# Changing a nanobody's interface with a bacterial adenylyltransferase

The target is a probable nicotinate-nucleotide adenylyltransferase from Bacillota. All structures and effects on binding described here are computed estimates, not measurements.

Target sequence: MKLGILGATFDPVHKAHLQMAKYALDYCEYVLLTPCTKPPHKDHDSITEDSTRYMLLCLALDGYERLIASDIELKRETTTYTIDTLRQVKEEYPAFDEIVYIIGADTLFQLTTWKEHEEVFKLCSFLVFEREGFTRKQIHERIDILKKDYNANIIFDIRSVSEISSSVIRKAIVEGDDSIEWMLDKRVYRYIKENGIYK

Starting nanobody, numbered sequentially along its chain: EVQLQESGGGLVQAGGSLRLSCAASGRISSDYVMGWFRQAPGKEREFVAEIRLSSGSTYYADSVKGRFTISRDNAKNTVYLQMNSLKPEDTAVYYCAAYRLRGSKGAYWGQGTQVTVSS

The starting design uses both framework and loops. In the framework, Phe37 lies against target Met1 and Glu29, Trp109 against target Met1 and Phe47 against target Arg66, while Glu44 forms a salt bridge with target Lys2. CDR2 meets target Tyr30, Glu65 and Arg66, and CDR3 reaches from target Met1 past Tyr30 and Ile68 to Glu92 and Tyr93. Each step alters the current lead, the best design so far.

1. In CDR2, we change arginine 52 to tyrosine and serine 57 to glutamate. Arg52 forms a salt bridge with target Glu65 and a hydrogen bond to its backbone, while Ser57 only brushes it. The prediction classes the pair as strongly affinity-reducing, with no reliable binding pose. Removing a positive charge and adding a negative one beside Glu65 probably creates repulsion, though the two effects cannot be separated.

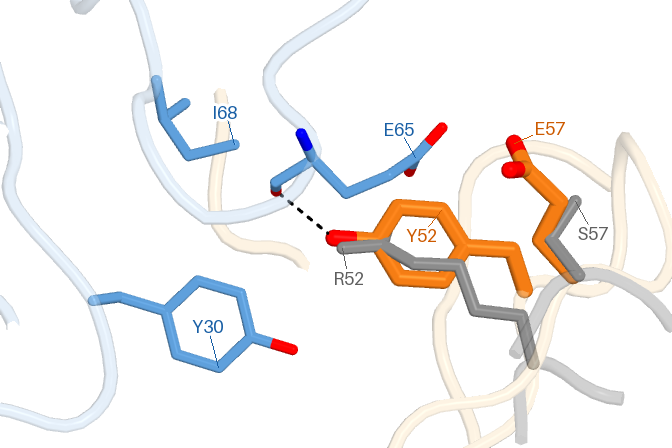
Arginine 52 to tyrosine and serine 57 to glutamate, with old side chains gray, new ones orange, and target Tyr30, Glu65 and Ile68 blue. Only one of the repeated predictions is pictured each time, with dashes for its possible hydrogen bonds; the text counts only contacts that most of the models share.

2. In CDR3, we change glycine 103 to threonine. The glycine's backbone hydrogen-bonds to that of target Glu92. The variant is predicted to bind far more weakly than the current lead, and its placement is uncertain. Such a close backbone approach may need glycine's small size or conformational freedom.

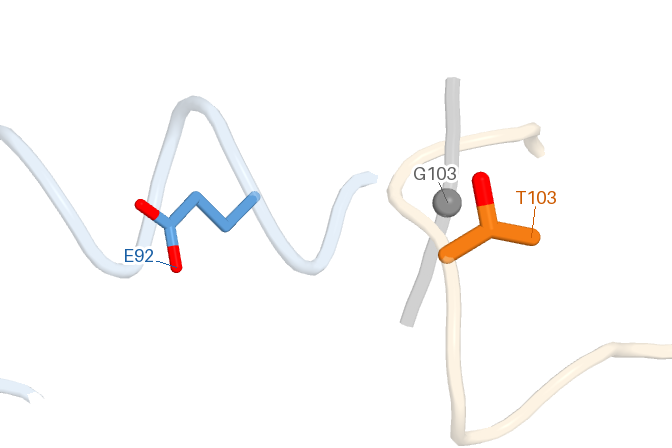
Glycine 103 to threonine, with target Glu92.

3. Next we change serine 104 to aspartate, where CDR3 grazes target Pro94. Predicted affinity drops sharply, and no dependable pose emerges. The serine's slight contact does not explain so large an effect.

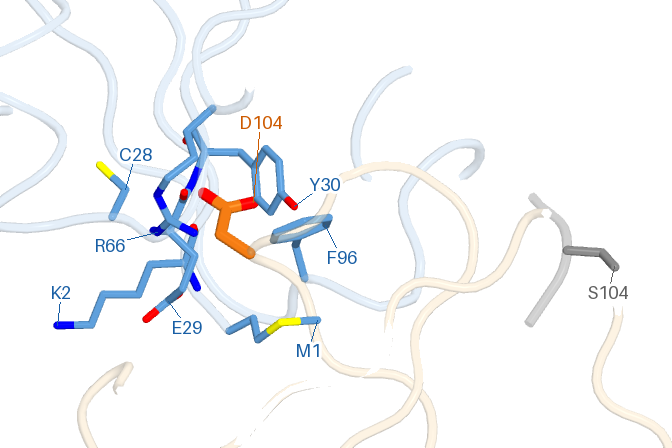
Serine 104 to aspartate, with target residues including Met1, Glu29, Tyr30 and Arg66.

4. We change arginine 102 to asparagine. This CDR3 arginine forms a salt bridge with Glu92, on a target helix, and rests against target Tyr93. The change is computed to be strongly affinity-reducing, leaving the pose unresolved. Short, neutral asparagine presumably lacks the reach and charge for those contacts.

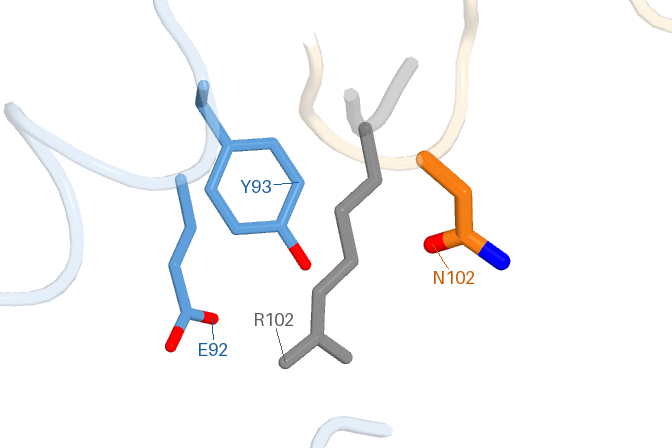
Arginine 102 to asparagine, with target Glu92 and Tyr93.

5. This step changes glutamate 50 to phenylalanine and glycine 106 to isoleucine. Glu50, in CDR2, hydrogen-bonds to target Tyr30 and pairs with the charge of target Arg66. Gly106, in CDR3, skims target Pro94 and Ala95. The variant is modelled as much the weaker binder and cannot be placed reliably. Lost polar contacts or added bulk at either site could be responsible.

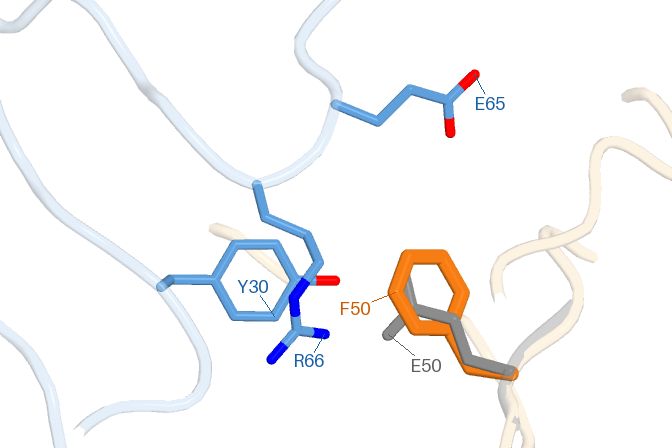
Glutamate 50 to phenylalanine, with target Tyr30, Glu65 and Arg66.

6. We now change only glutamate 50 to tyrosine, again replacing the partner of target Tyr30 and Arg66. Predicted affinity falls steeply, with no trustworthy pose. Tyrosine can form hydrogen bonds but, like phenylalanine, is bulky and neutral, which suggests that glutamate's charge or slimmer shape matters.

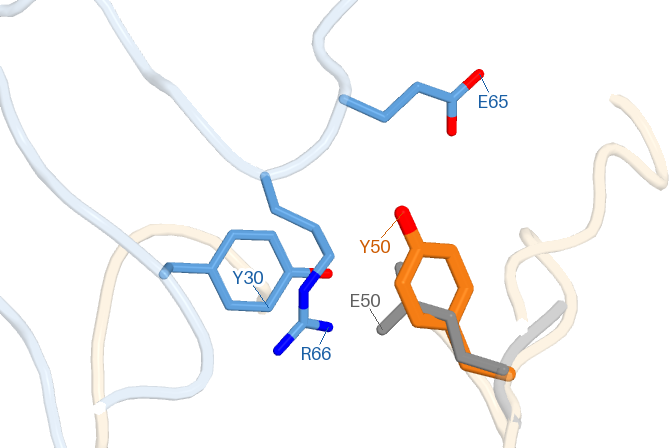
Glutamate 50 to tyrosine, with target Tyr30, Glu65 and Arg66.

7. We change arginine 52 to alanine and lysine 105 to phenylalanine. Arg52 holds target Glu65, while Lys105 in CDR3 lightly touches target Pro94 and Ala95. The pair is predicted to be strongly affinity-reducing, and its contacts are uncertain. Losing the Glu65 salt bridge is a plausible cause shared with step 1, although the phenylalanine may contribute.

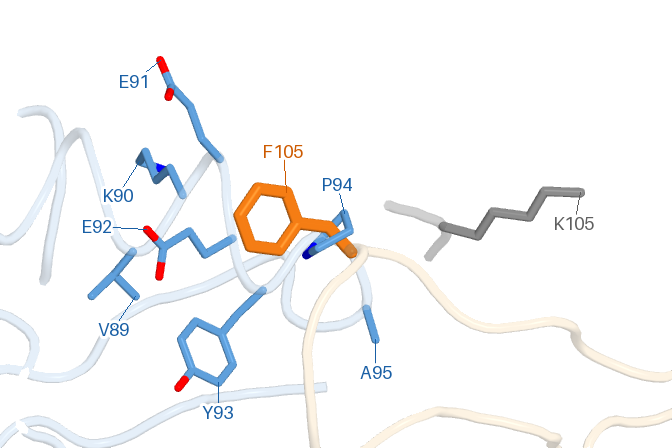
Lysine 105 to phenylalanine, with the target stretch from Val89 to Ala95.

8. We change valine 33 to isoleucine and arginine 102 to lysine. Val33, in CDR1, just reaches target Tyr30, and Arg102 engages target Glu92 and Tyr93. The variant is expected to bind about as well as the current lead, so neither change is kept. Ile33 remains peripheral, while Lys102 preserves the salt bridge and lies against both Glu92 and Tyr93. Set beside the asparagine result, this suggests that position 102 needs a long, positive side chain.

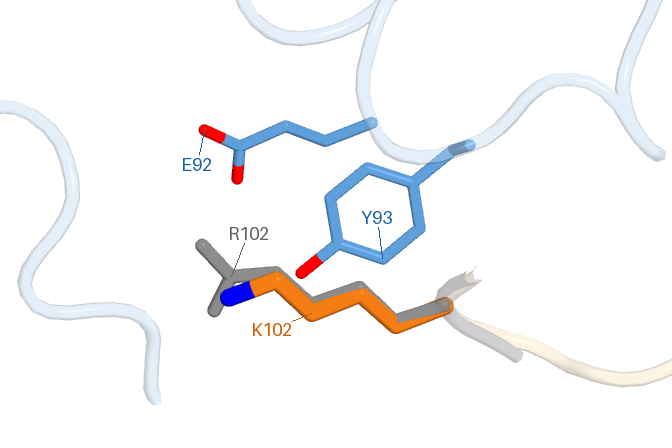
Arginine 102 to lysine, with target Glu92 and Tyr93.

9. We change serine 57 to tyrosine and glycine 106 to alanine. Ser57 has only glancing contact with target Glu65, as does Gly106 with target Pro94 and Ala95. Predicted affinity goes far down, and no convincing pose is found. One site or both may lack room for a larger residue, but neither has been changed alone.

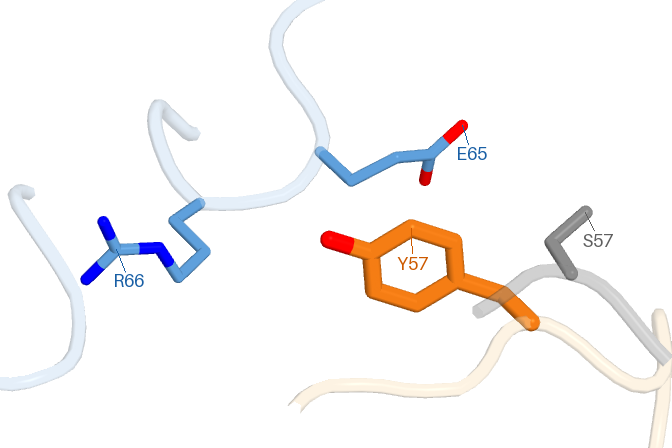
Serine 57 to tyrosine, with target Glu65 and Arg66.

10. In CDR3, we change leucine 101 to isoleucine and arginine 102 to lysine. Leu101 sits against target Tyr30 and Ile68, and Arg102 against target Glu92 and Tyr93. The prediction classes the pair as affinity-enhancing, and both changes enter the current lead. Ile101 contacts target Tyr30, Tyr93 and Phe96, and Lys102 retains the Glu92 salt bridge, though binder Phe47 loses its packing against target Arg66. Isoleucine branches nearer the backbone and may fit these aromatic rings better. Step 8 is consistent with that reading, but neither change is isolated, so the gain belongs to the pair.

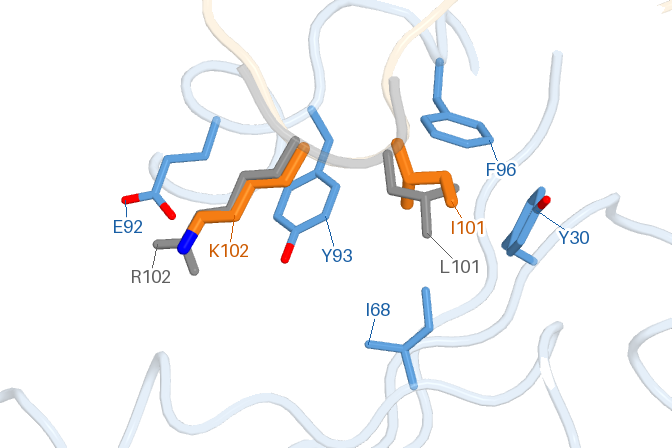
Leucine 101 to isoleucine and arginine 102 to lysine, with target Tyr30, Ile68, Glu92, Tyr93 and Phe96.

11. We change alanine 107 to lysine, where CDR3 rests on target Ala95. Modelled binding is neither clearly stronger nor weaker, and the alanine stays. Lys107 lies along target Met1 and Ala95, hydrogen-bonds to the Ala95 backbone and forms a salt bridge with target Asp97. Binder Tyr99 also reaches Ala95. However, the bridge from binder Glu44 to target Lys2 disappears, so gains and losses may cancel.

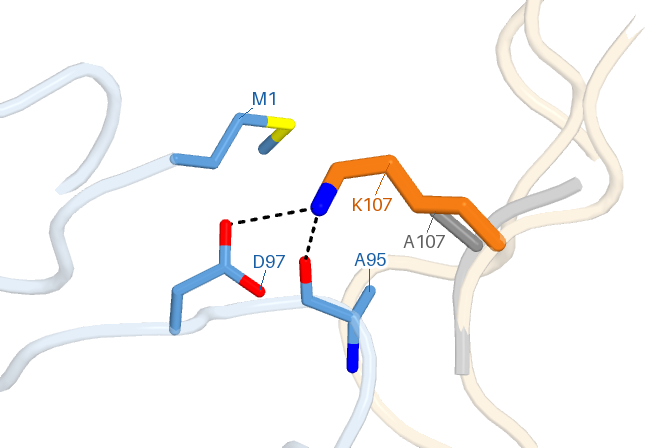
Alanine 107 to lysine, with target Met1, Ala95 and Asp97.

12. We change tyrosine 99 to tryptophan. This CDR3 tyrosine leans on target Met1. Predicted affinity goes up, and the variant becomes the current lead. Trp99 keeps the Met1 contact and adds packing and a hydrogen bond with target Tyr30. Binder Phe47 returns to target Arg66, while Tyr30 gives up the packing with binder Glu50 and the hydrogen bond with binder Arg52 that it had in the previous lead. The larger ring probably helps by spanning Met1 and Tyr30.

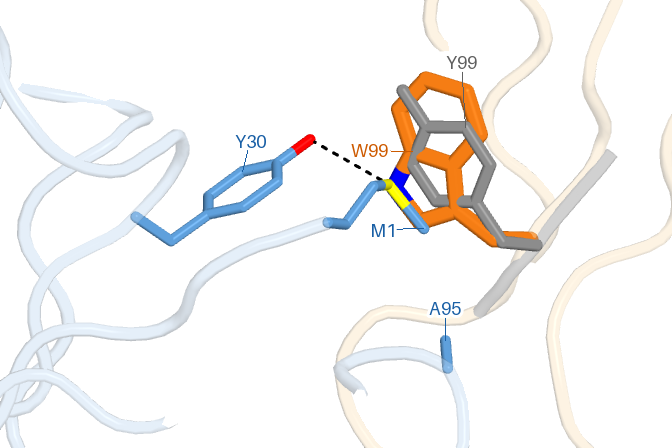
Tyrosine 99 to tryptophan, with target Met1, Tyr30 and Ala95.

13. We change arginine 52 to glutamine. The arginine engages both the side chain and the backbone of target Glu65. The change is computed to be affinity-reducing and is dropped. Gln52 still hydrogen-bonds to Glu65 but cannot form a salt bridge. Together with steps 1 and 7, this points to a preference for positive charge here.

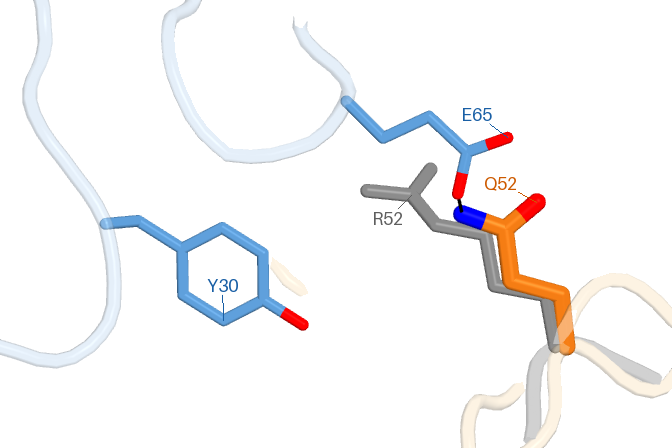
Arginine 52 to glutamine, with target Tyr30 and Glu65.

14. We change alanine 107 to valine. In the current lead, the alanine only brushes target Met1 and Ala95. The variant is predicted to be far weaker and is set aside. Val107 and Trp99 both settle against target Ala95, but Trp99 loses its hydrogen bond to target Tyr30. Binder Phe37 also loses its packing with target Glu29, and Glu44 its bridge to target Lys2. Valine's branching near the backbone may shift the binder in a way flexible lysine avoids, although lysine was tried before Trp99 was present.

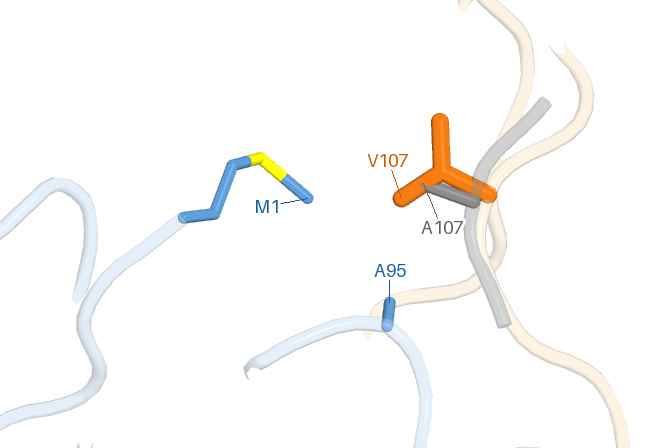
Alanine 107 to valine, with target Met1 and Ala95.

15. We change lysine 102 to arginine and serine 104 to threonine. Lys102 contacts target Glu92 and Tyr93 but sits near the like charge of target Lys75, while Ser104 grazes target Pro94. Predicted affinity stays about the same, and the current lead stands. Arg102 keeps the salt bridge and packing without that close approach to Lys75, and Thr104 remains marginal. Either positive residue appears to serve at 102, and neutral threonine seems tolerated at 104 where aspartate is not.

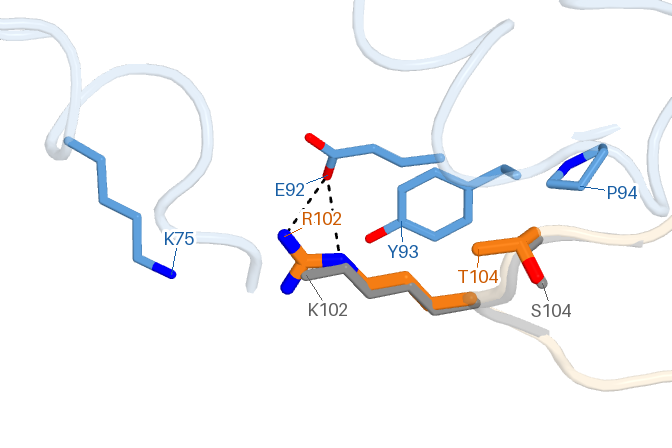
Lysine 102 to arginine and serine 104 to threonine, with target Lys75, Glu92, Tyr93 and Pro94.

The best design overall comes from step 12 and combines tyrosine 99 to tryptophan, leucine 101 to isoleucine and arginine 102 to lysine. It is predicted to bind far better than the starting design, with a confidently modelled interface.

Final sequence: EVQLQESGGGLVQAGGSLRLSCAASGRISSDYVMGWFRQAPGKEREFVAEIRLSSGSTYYADSVKGRFTISRDNAKNTVYLQMNSLKPEDTAVYYCAAWRIKGSKGAYWGQGTQVTVSS

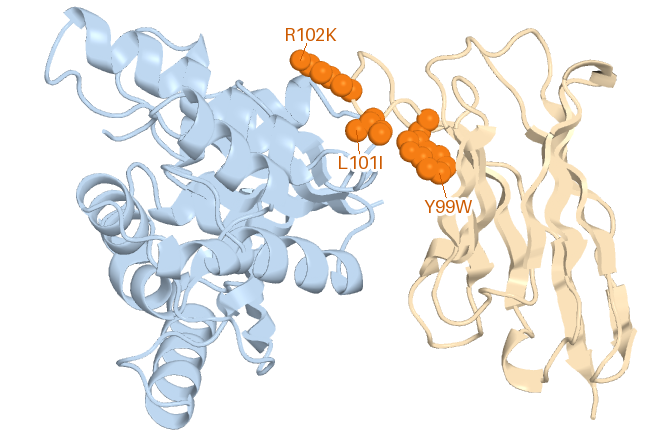
The whole final complex, with the target pale blue, the binder pale orange and the side chains that differ from the start as orange spheres.

For this target, the predictions favor a hydrophobic center flanked by complementary charges. At the center, they favor tryptophan at binder position 99, spanning target Met1 and Tyr30, and isoleucine at 101, which in the final complex meets target Tyr30, Ile68, Tyr93 and Phe96. Around it, they favor glutamate at 50 for target Tyr30 and Arg66, arginine at 52 for target Glu65, and lysine or arginine at 102 followed by glycine at 103 for target Glu92. Binder Phe37, Glu44, Phe47, Tyr59 and Trp109 supply further contacts, though none was varied.

The predictions disfavor aromatics at 50, neutral replacements at 52 or 102, threonine at 103, aspartate at 104 and valine at 107. On the less certain evidence of paired changes, they also favor keeping the binder's small Gly106 and Ser57, the latter hydrogen-bonding to target Glu65 in the final complex.